The target, a DUF4177 domain-containing protein from Cyanophyceae: MMQRFEYLTVYANAKGEYQTSTGIWRNMNHLGDLGWELISVVNDSSELVAFFKRSLPSDNQIIESDRS

The starting design, a 90-residue minibinder: SEIVVVSFVALVEAEGLTEAERRRIAEREVRRAVEIAERLSREGRIRPRGFAPGGTLDLSNPRVRRVVDSDGVPLVIYAYEYTAIRPRRR

Co-folded model of the target and the binder:
């Protein structure tokens, strides 16, 4: 099975926060706690954009799903 | 050339939205994310591993996961497949 990467792109600010889907600012540490690794922050048209990645394990990111 | 496959992800807050609303938000955010990544990659400003511009984003079959962040906020993660062809180096 091919090794897969997941990319997450979010707006960021200088306080170390990212913008959620509802426009709320939250600390980037919450993304780190979920396994996201910050790889780049760029200025794009006067907005800070943060790129995160997450490497999937060799046998998938979820060993057992409990979705009923 | 080689085929590269990555996922682009949207994190959507689970509370206060229907599944259809969350899916619509996720698709919008992932399209934006791919657009930004393609543009910045073409400009040489980022070089994400396993990514190449000019690929195809498949919105038809996301992998969907529920998680709770460290503040106790329930989130839904949508992961969409992006496939591109990258020239091999010589």
């Amino acid at each position: 099975m091919m090794q897969r990467f997941e990319y997450l792109t979010v707006y960021a600010n200088a306080k170390g926060e990212y913008q959620t889907s509802t426009g709320i600012w939250r600390n980037m540490n919450h993304l780190g706690d979920l396994g996201w690794e910050l790889i780049s922050v760029v200025n794009d048209s006067s907005e800070l954009v943060a790129f995160f990645k997450r490497s999937l394990p060799s046998d998938n990111q979820i060993i057992e799903s409990d979705r009923s | 050339s080689e085929i590269v496959v990555v996922s682009f992800v949207a994190l959507v807050e689970a509370e206060g939205l229907t599944e259809a609303e969350r899916r619509r938000i996720a698709e919008r955010e992932v399209r934006r994310a791919v657009e930004i990544a393609e543009r910045l990659s073409r400009e040489g400003r980022i070089r994400p591993r396993g990514f190449a511009p000019g690929g195809t984003l498949d919105l038809s079959n996301p992998r969907v996961r529920r998680v709770v962040d460290s503040d106790g906020v329930p989130l839904v993660i949508y992961a969409y497949e992006y496939t591109a062809i990258r020239p091999r180096r010589r």

The site is a beta sheet with a neighbouring helix. The binder's first strand pairs with the sheet's edge, its Ser7 and Val9 making backbone hydrogen bonds along target Phe5 and Tyr7. The binder's helix and the following loop cover target Tyr7, Val42 and Phe51, while binder residues 67 to 71 meet the target helix at His30, Asp33 and Leu34. All structures, and every rise or fall in binding, are computed predictions that no measurement has confirmed.

Each design is made from and compared with the best so far, called the reference, which at first is the starting design.

## Position 45

What does serine in place of binder Arg45 do? Predicted affinity is about the same. The arginine reaches from a loop to hydrogen-bond with the backbone of target Asn43, whereas serine finds no lasting partner. New contacts may compensate: binder Arg32 hydrogen-bonds to target Tyr11, and binder Ile36 and Ala37 meet target Val49 and Phe51. Arg45 stays.

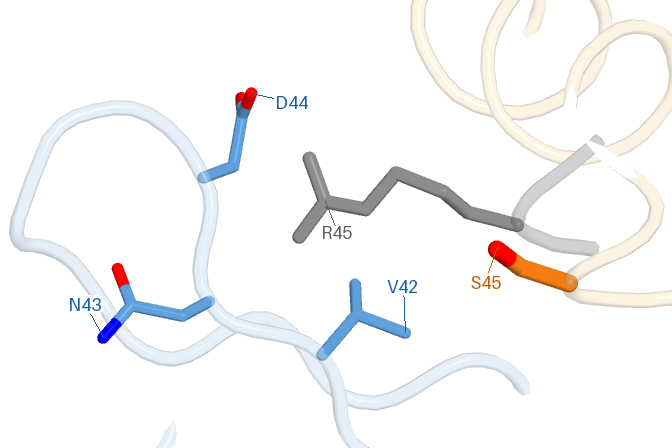
Serine (orange) in place of binder Arg45 (gray), with target Val42, Asn43 and Asp44 (blue). Each close-up shows one of several predicted models, with close polar atoms joined by dashes; the text goes by what most predictions agree on, which may be fewer bonds.

## Positions 5, 13, 48 and 87

How does the binder fare with threonine in place of Val5, aspartate in place of Glu13, leucine in place of Pro48 and glutamate in place of Pro87? It comes out ahead in the prediction and becomes the reference, carrying all four replacements forward.

In the loop, Pro48 lies against target Tyr7 alone, while Leu48 reaches target Phe51 too, plausibly burying more aromatic surface. Thr5 rests on target Arg4, which valine only grazes. Asp13 keeps the hydrogen bonds to target Ser21 and Thr22 but loses touch with Thr20, and position 87 has no lasting contact either way. Leucine offers a tempting explanation, but this design cannot separate the replacements.

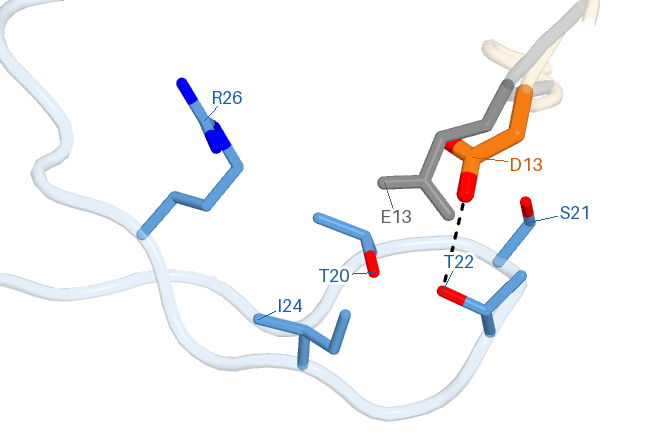
Aspartate in place of binder Glu13, near target Thr20, Ser21 and Thr22.

## Position 49

Does the binder's loop accept proline in place of Arg49? The design comes out level in the prediction. Both residues lie against target Phe5 and hydrogen-bond through their backbone to target Tyr7, so arginine's charge seems unimportant here. Binder Val67 loses contact with target Leu34, and the reference stands.

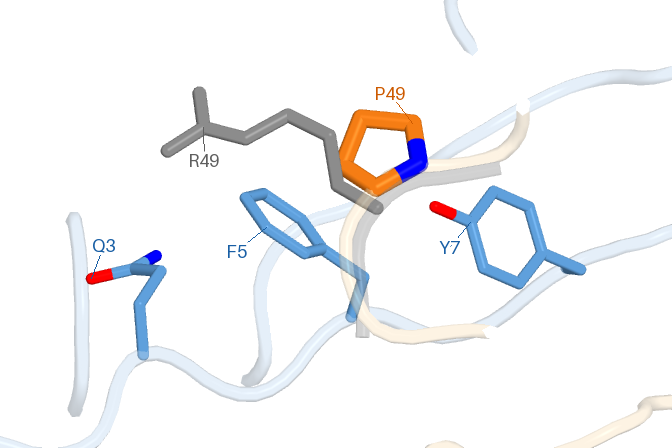
Proline in place of binder Arg49, with target Gln3, Phe5 and Tyr7.

## Positions 13, 29, 40 and 71

What if the binder has glutamine in place of Asp13, asparagine in place of Glu29, lysine in place of Leu40 and tryptophan in place of Asp71? Predicted affinity is far lower, and none is kept.

The complex cannot be modelled reliably, so only the old contacts guide us. Leu40, on the helix, covers target Val42 and Phe51, a nonpolar patch where a charge would probably be costly. Asp71 hydrogen-bonds to target His30, Asp13 to target Ser21 and Thr22, and Glu29 touches that same serine. Any of these may be disrupted.

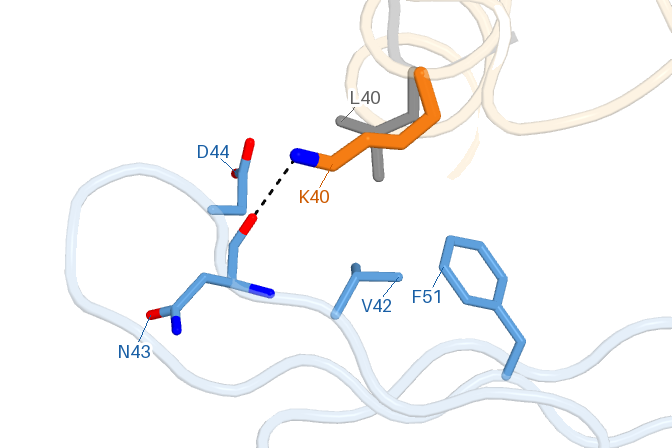
Lysine in place of binder Leu40, with target Val42, Asn43, Asp44 and Phe51.

## Position 13

What happens with glutamate back in place of binder Asp13? Predicted affinity hardly moves. The longer side chain touches and hydrogen-bonds to target Thr20 while keeping the bonds to target Ser21 and Thr22. Either acid serves, which suggests that the earlier gain comes from among the other three replacements. Asp13 stays.

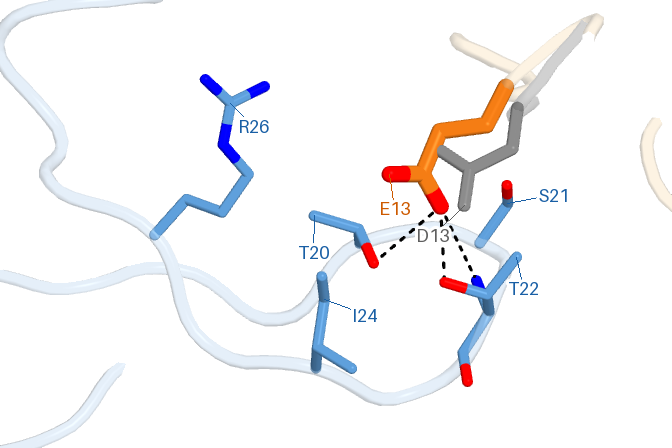
Glutamate in place of binder Asp13, near target Thr20, Ser21 and Thr22.

## Positions 11, 45, 70 and 81

Where does a binder land with methionine in place of Leu11, glutamate in place of Arg45, asparagine in place of Ser70 and lysine in place of Glu81? It is predicted to bind worse and is set aside.

Met11, on the first strand, extends leucine's contact with target Leu8 to Leu31, Leu34 and Trp36, and binder Ala37 meets target Phe51. However, Glu45 loses the hydrogen bond to target Asn43, Asn70 keeps target Asp33 but loses His30, and Lys81 brings positive charge beside target Arg4. Repulsion and lost bonds may together outweigh the added packing.

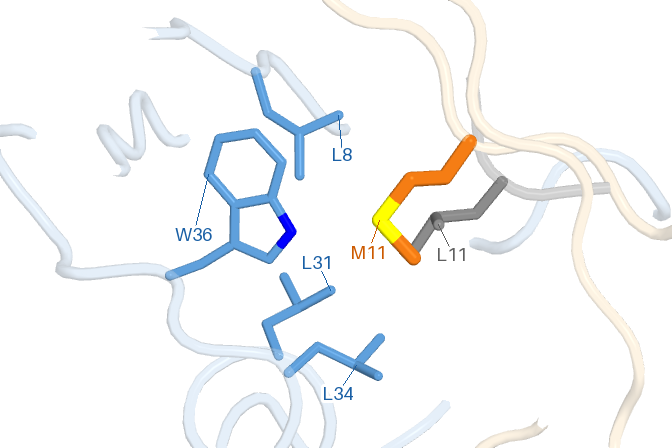
Methionine in place of binder Leu11, with target Leu8, Leu31, Leu34 and Trp36.

## Position 2

Does reversing a charge, with lysine in place of binder Glu2, matter? The design is predicted to bind about as well. At the tip of the first strand, glutamate only brushes target Met2 and lysine has no regular partner, so little seems at stake. Glu2 stays.

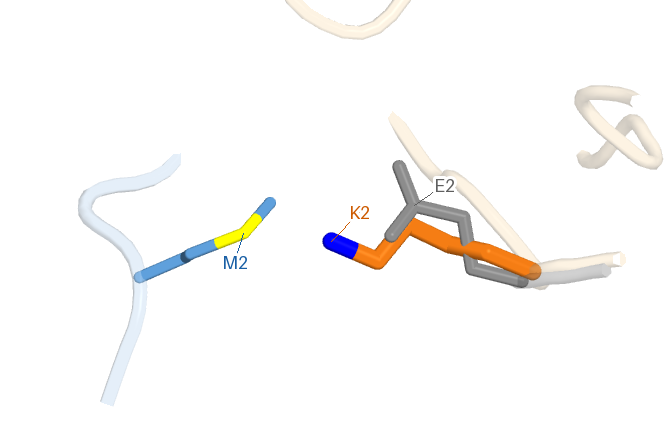
Lysine in place of binder Glu2, near target Met2.

## Position 63

And methionine in place of binder Arg63? The prediction is essentially a tie, leaving the reference unchanged. This third-strand arginine forms a salt bridge with target Glu6 in the reference, and methionine offers no lasting contact in return. That bridge apparently contributes little overall.

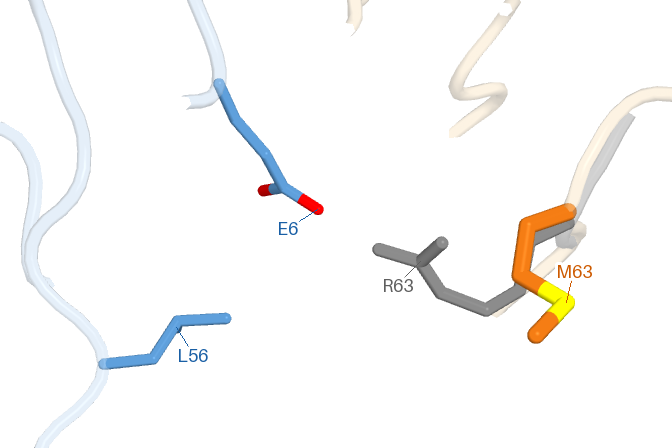
Methionine in place of binder Arg63, with target Glu6 and Leu56.

## Position 25

What comes of threonine in place of Ile25 on the binder's helix? Predicted affinity is much the same. The nonpolar side chain and its smaller, polar replacement both merely skim target Ser21, probably too lightly for their chemistry to matter. Ile25 remains.

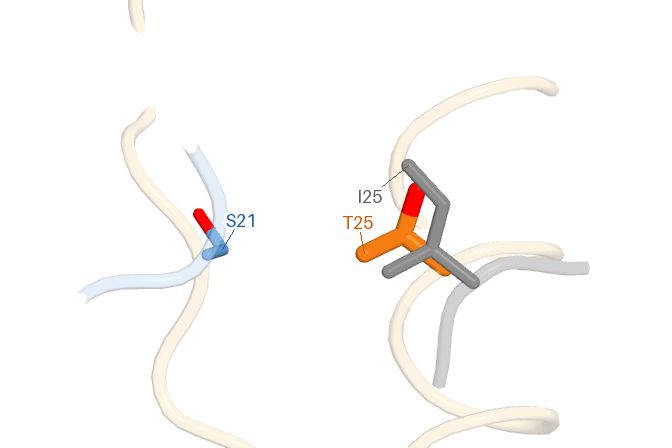
Threonine in place of binder Ile25, near target Ser21.

## Position 70

How about histidine in place of binder Ser70? It comes out neither ahead nor behind in the prediction. The loop serine hydrogen-bonds to target His30 and Asp33, while the bulkier histidine scarcely reaches Asp33. Such bonds may be worth little where water can substitute for them. Ser70 is retained.

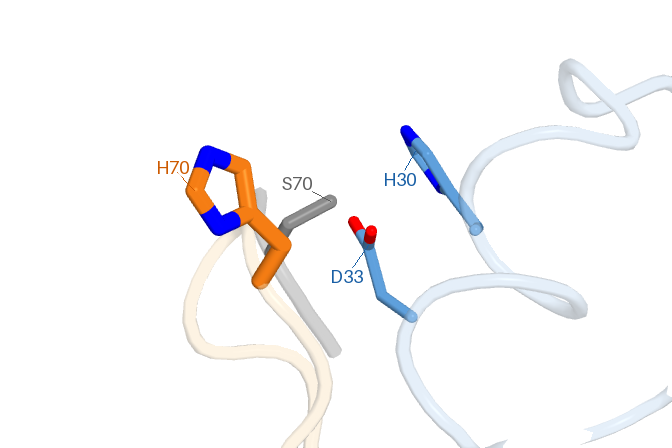
Histidine in place of binder Ser70, with target His30 and Asp33.

## Position 36

What does methionine in place of binder Ile36 change? Predicted affinity holds about steady. From the helix, isoleucine lightly touches target Asp44, Val49 and Phe51, whereas the flexible methionine settles onto Val49. Binder Glu29 meanwhile leaves target Ser21, so the changes may cancel or both be minor. Ile36 stays.

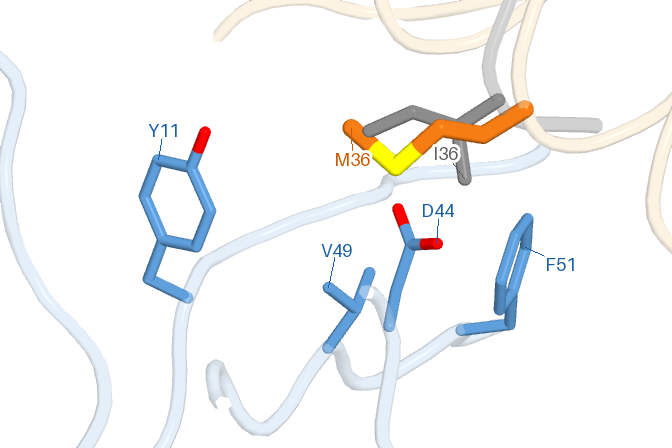
Methionine in place of binder Ile36, with target Tyr11, Asp44, Val49 and Phe51.

## Positions 8, 48, 69 and 86

What of a binder with glutamate in place of Phe8, phenylalanine in place of Leu48, glutamate in place of Asp69 and leucine in place of Arg86? It comes out far behind in the prediction and is dropped.

No trustworthy arrangement of the chains emerges. In the reference, Phe8 and Leu48 both press on target Tyr7, while Asp69 and Arg86 make only glancing contacts. A charge on the pairing strand, or a rigid ring at position 48, could upset that packing, though neither is tested alone.

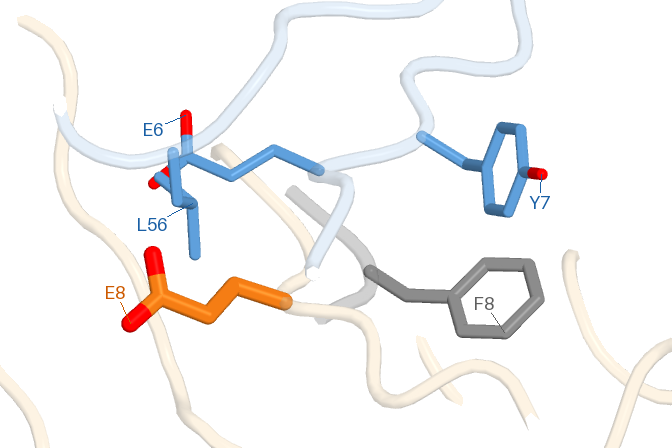
Glutamate in place of binder Phe8, overlaid on the reference's pose, with target Glu6, Tyr7 and Leu56.

## Leucine at position 37

What follows from leucine in place of Ala37 on the binder's helix? Predicted affinity is lower, so alanine stays. Leucine rests on target Phe51, which alanine hardly reaches, but binder Leu48 loses that ring, and binder Arg49 loses target Phe5 and its backbone bond to target Tyr7. Binder Ile46 gains target Ser40, and the binder's own Phe51 gains target Tyr7. The larger side chain seems to push the neighbouring loop into a less favorable position.

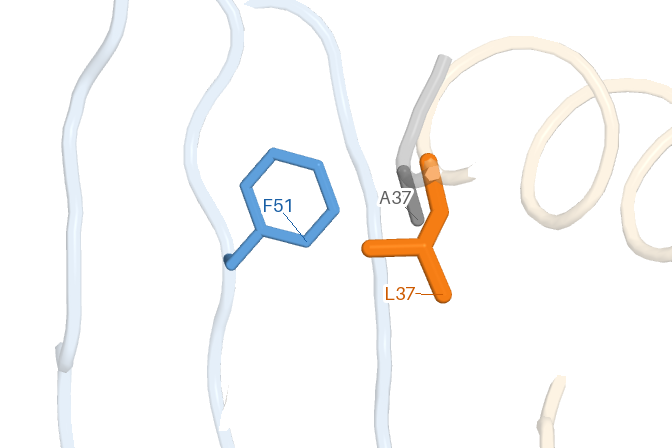
Leucine in place of binder Ala37, beside target Phe51.

## Position 65

Does lysine in place of binder Arg65 make a difference? The design is predicted to bind much as before. This third-strand arginine pairs with target Glu6 but also sits near the positive target Arg54. Lysine engages neither, perhaps shedding attraction and repulsion together. Binder Ala37 gains target Phe51, binder Val67 loses target Leu34, and the reference stands.

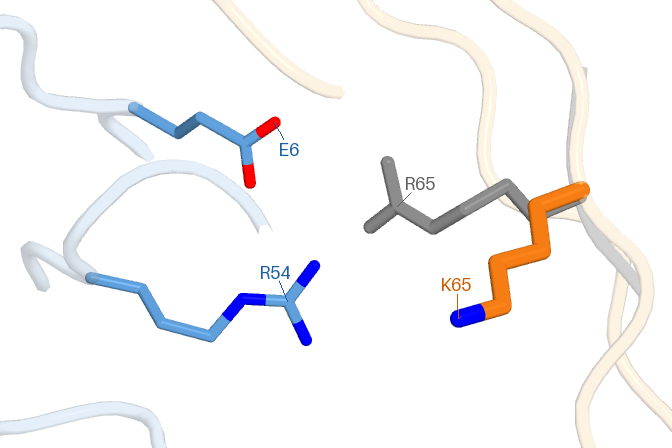
Lysine in place of binder Arg65, with target Glu6 and Arg54.

## Arginine at position 37

How does arginine in place of binder Ala37 compare? It comes out behind in the prediction and is not kept. Where alanine grazes target Phe51, arginine stretches to target Tyr7. Binder Phe8 and Leu48 both lose that tyrosine, and binder Ser7 loses its backbone bond to target Phe5. As with leucine, added bulk appears to displace more useful contacts.

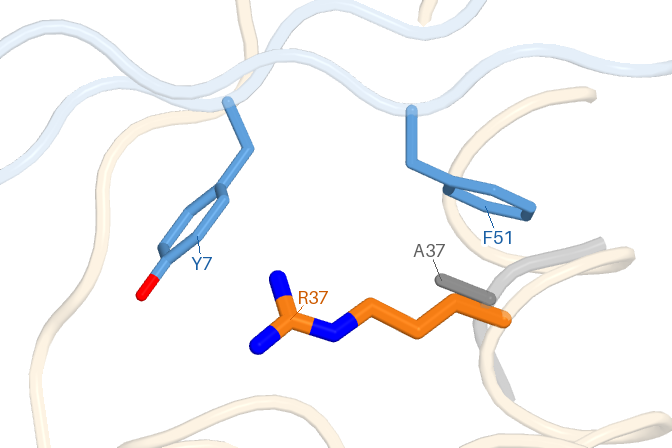
Arginine in place of binder Ala37, with target Tyr7 and Phe51.

## Position 77

What about glutamate in place of Ile77 on the binder's fourth strand? Predicted affinity is higher, and this design becomes the reference. Isoleucine has no lasting contact with the target, whereas glutamate forms a salt bridge with target Arg54. Giving that positive charge a partner probably explains the gain, which comes even though binder Leu11 leaves target Leu8 and binder Arg65 loses its bridge to target Glu6.

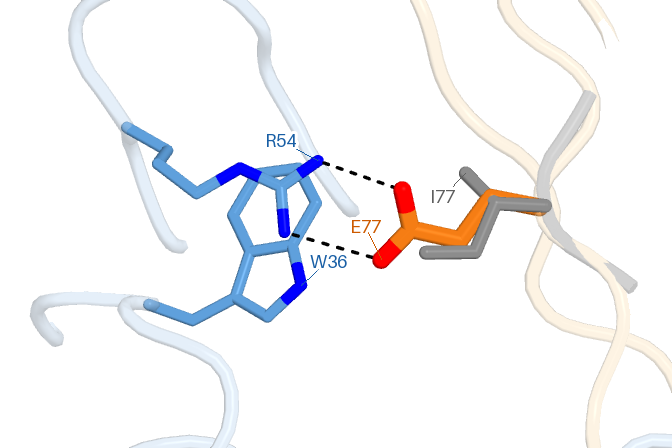
Glutamate in place of binder Ile77, with target Trp36 and Arg54.

## Positions 12, 37, 39 and 46

What if the binder takes leucine in place of Val12, aspartate in place of Ala37, tyrosine in place of Arg39 and lysine in place of Ile46? It is predicted to bind worse, and the reference holds.

Leu12 touches target Ser21 as valine does, but the other new residues find no stable partners. Arg39's salt bridge to target Asp44 disappears, as does Ile46's packing against target Phe51. The loop's other contacts shift, with binder Leu48 leaving target Tyr7. Charges may be ill suited to this aromatic patch, though no single replacement can be blamed.

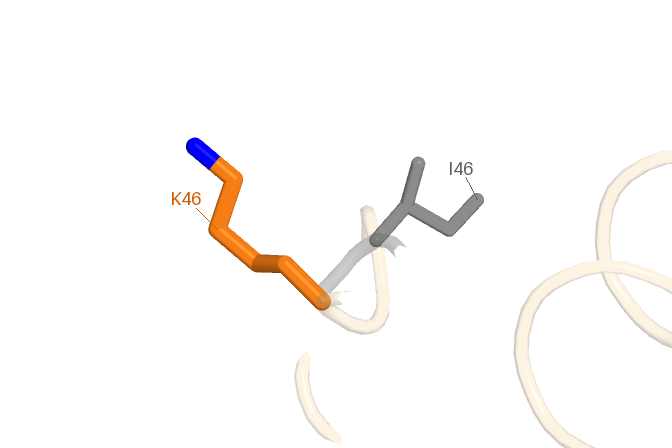
Lysine in place of binder Ile46, with the old binder overlaid on the new pose and no target residue near enough to draw.

## Position 68

Does arginine in place of binder Val68 shift the balance? The two come out about even in the prediction. Either side chain on this third strand only skirts target Leu34, and a new contact between binder Asp69 and target His30 brings no evident benefit. Val68 stays.

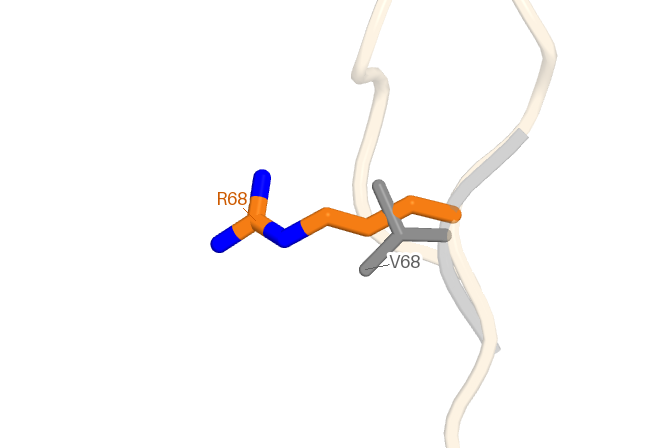
Arginine in place of binder Val68, with no target residue near enough to draw.

## Position 29

What does glutamine in place of binder Glu29 do? Predicted affinity is about unchanged. Glutamate leans from the helix onto target Ser21, and its neutral counterpart makes only a faint contact, so neither the charge nor the packing seems essential. Glu29 remains.

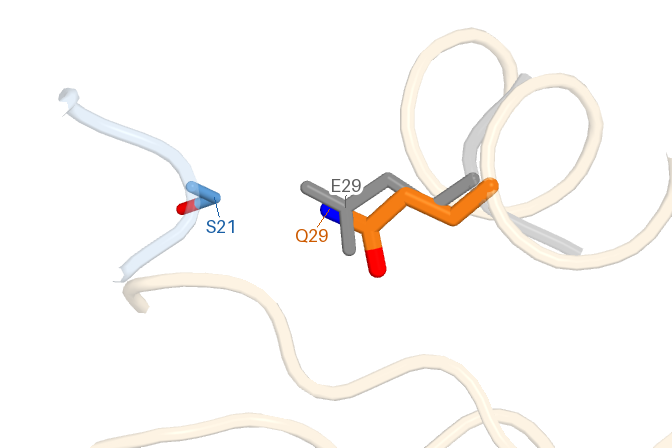
Glutamine in place of binder Glu29, near target Ser21.

## What the target wants

The best design overall carries Thr5, Asp13, Leu48, Glu77 and Glu87. It is predicted to bind far better than the start, with a confidently modelled interface.

Its sequence: SEIVTVSFVALVDAEGLTEAERRRIAEREVRRAVEIAERLSREGRIRLRGFAPGGTLDLSNPRVRRVVDSDGVPLVEYAYEYTAIRERRR

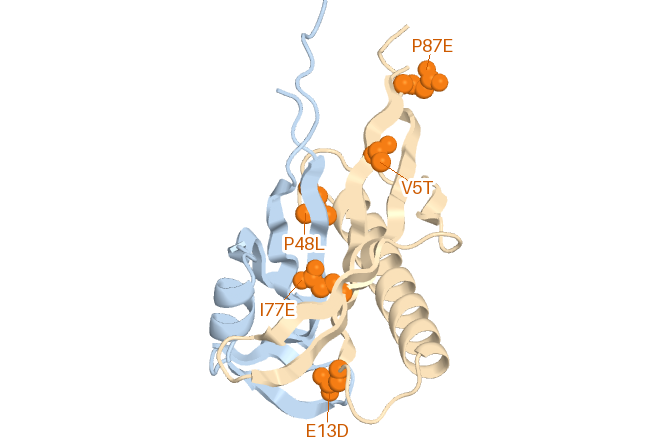
The final complex, with the target pale blue, the binder pale orange and side chains that differ from the start as orange spheres.

The predictions favor a binder strand paired through Ser7 and Val9 with the target's edge, and nonpolar side chains around target Tyr7, Val42 and Phe51, supplied here by binder Phe8, Leu40, Ile46 and Leu48. The evidence for those four comes from contacts and grouped replacements. Single replacements speak more directly for a small residue at binder position 37 and an acid at position 77, facing target Arg54.

Polar contacts elsewhere look more forgiving: either acid suits binder position 13, and positions 45, 63, 65 and 70 each tolerate a replacement. The predictions disfavor bulk at binder position 37 and, less certainly, charges at positions 8, 40 and 46, a positive residue beside target Arg4, or loss of the bridge from binder Arg39 to target Asp44.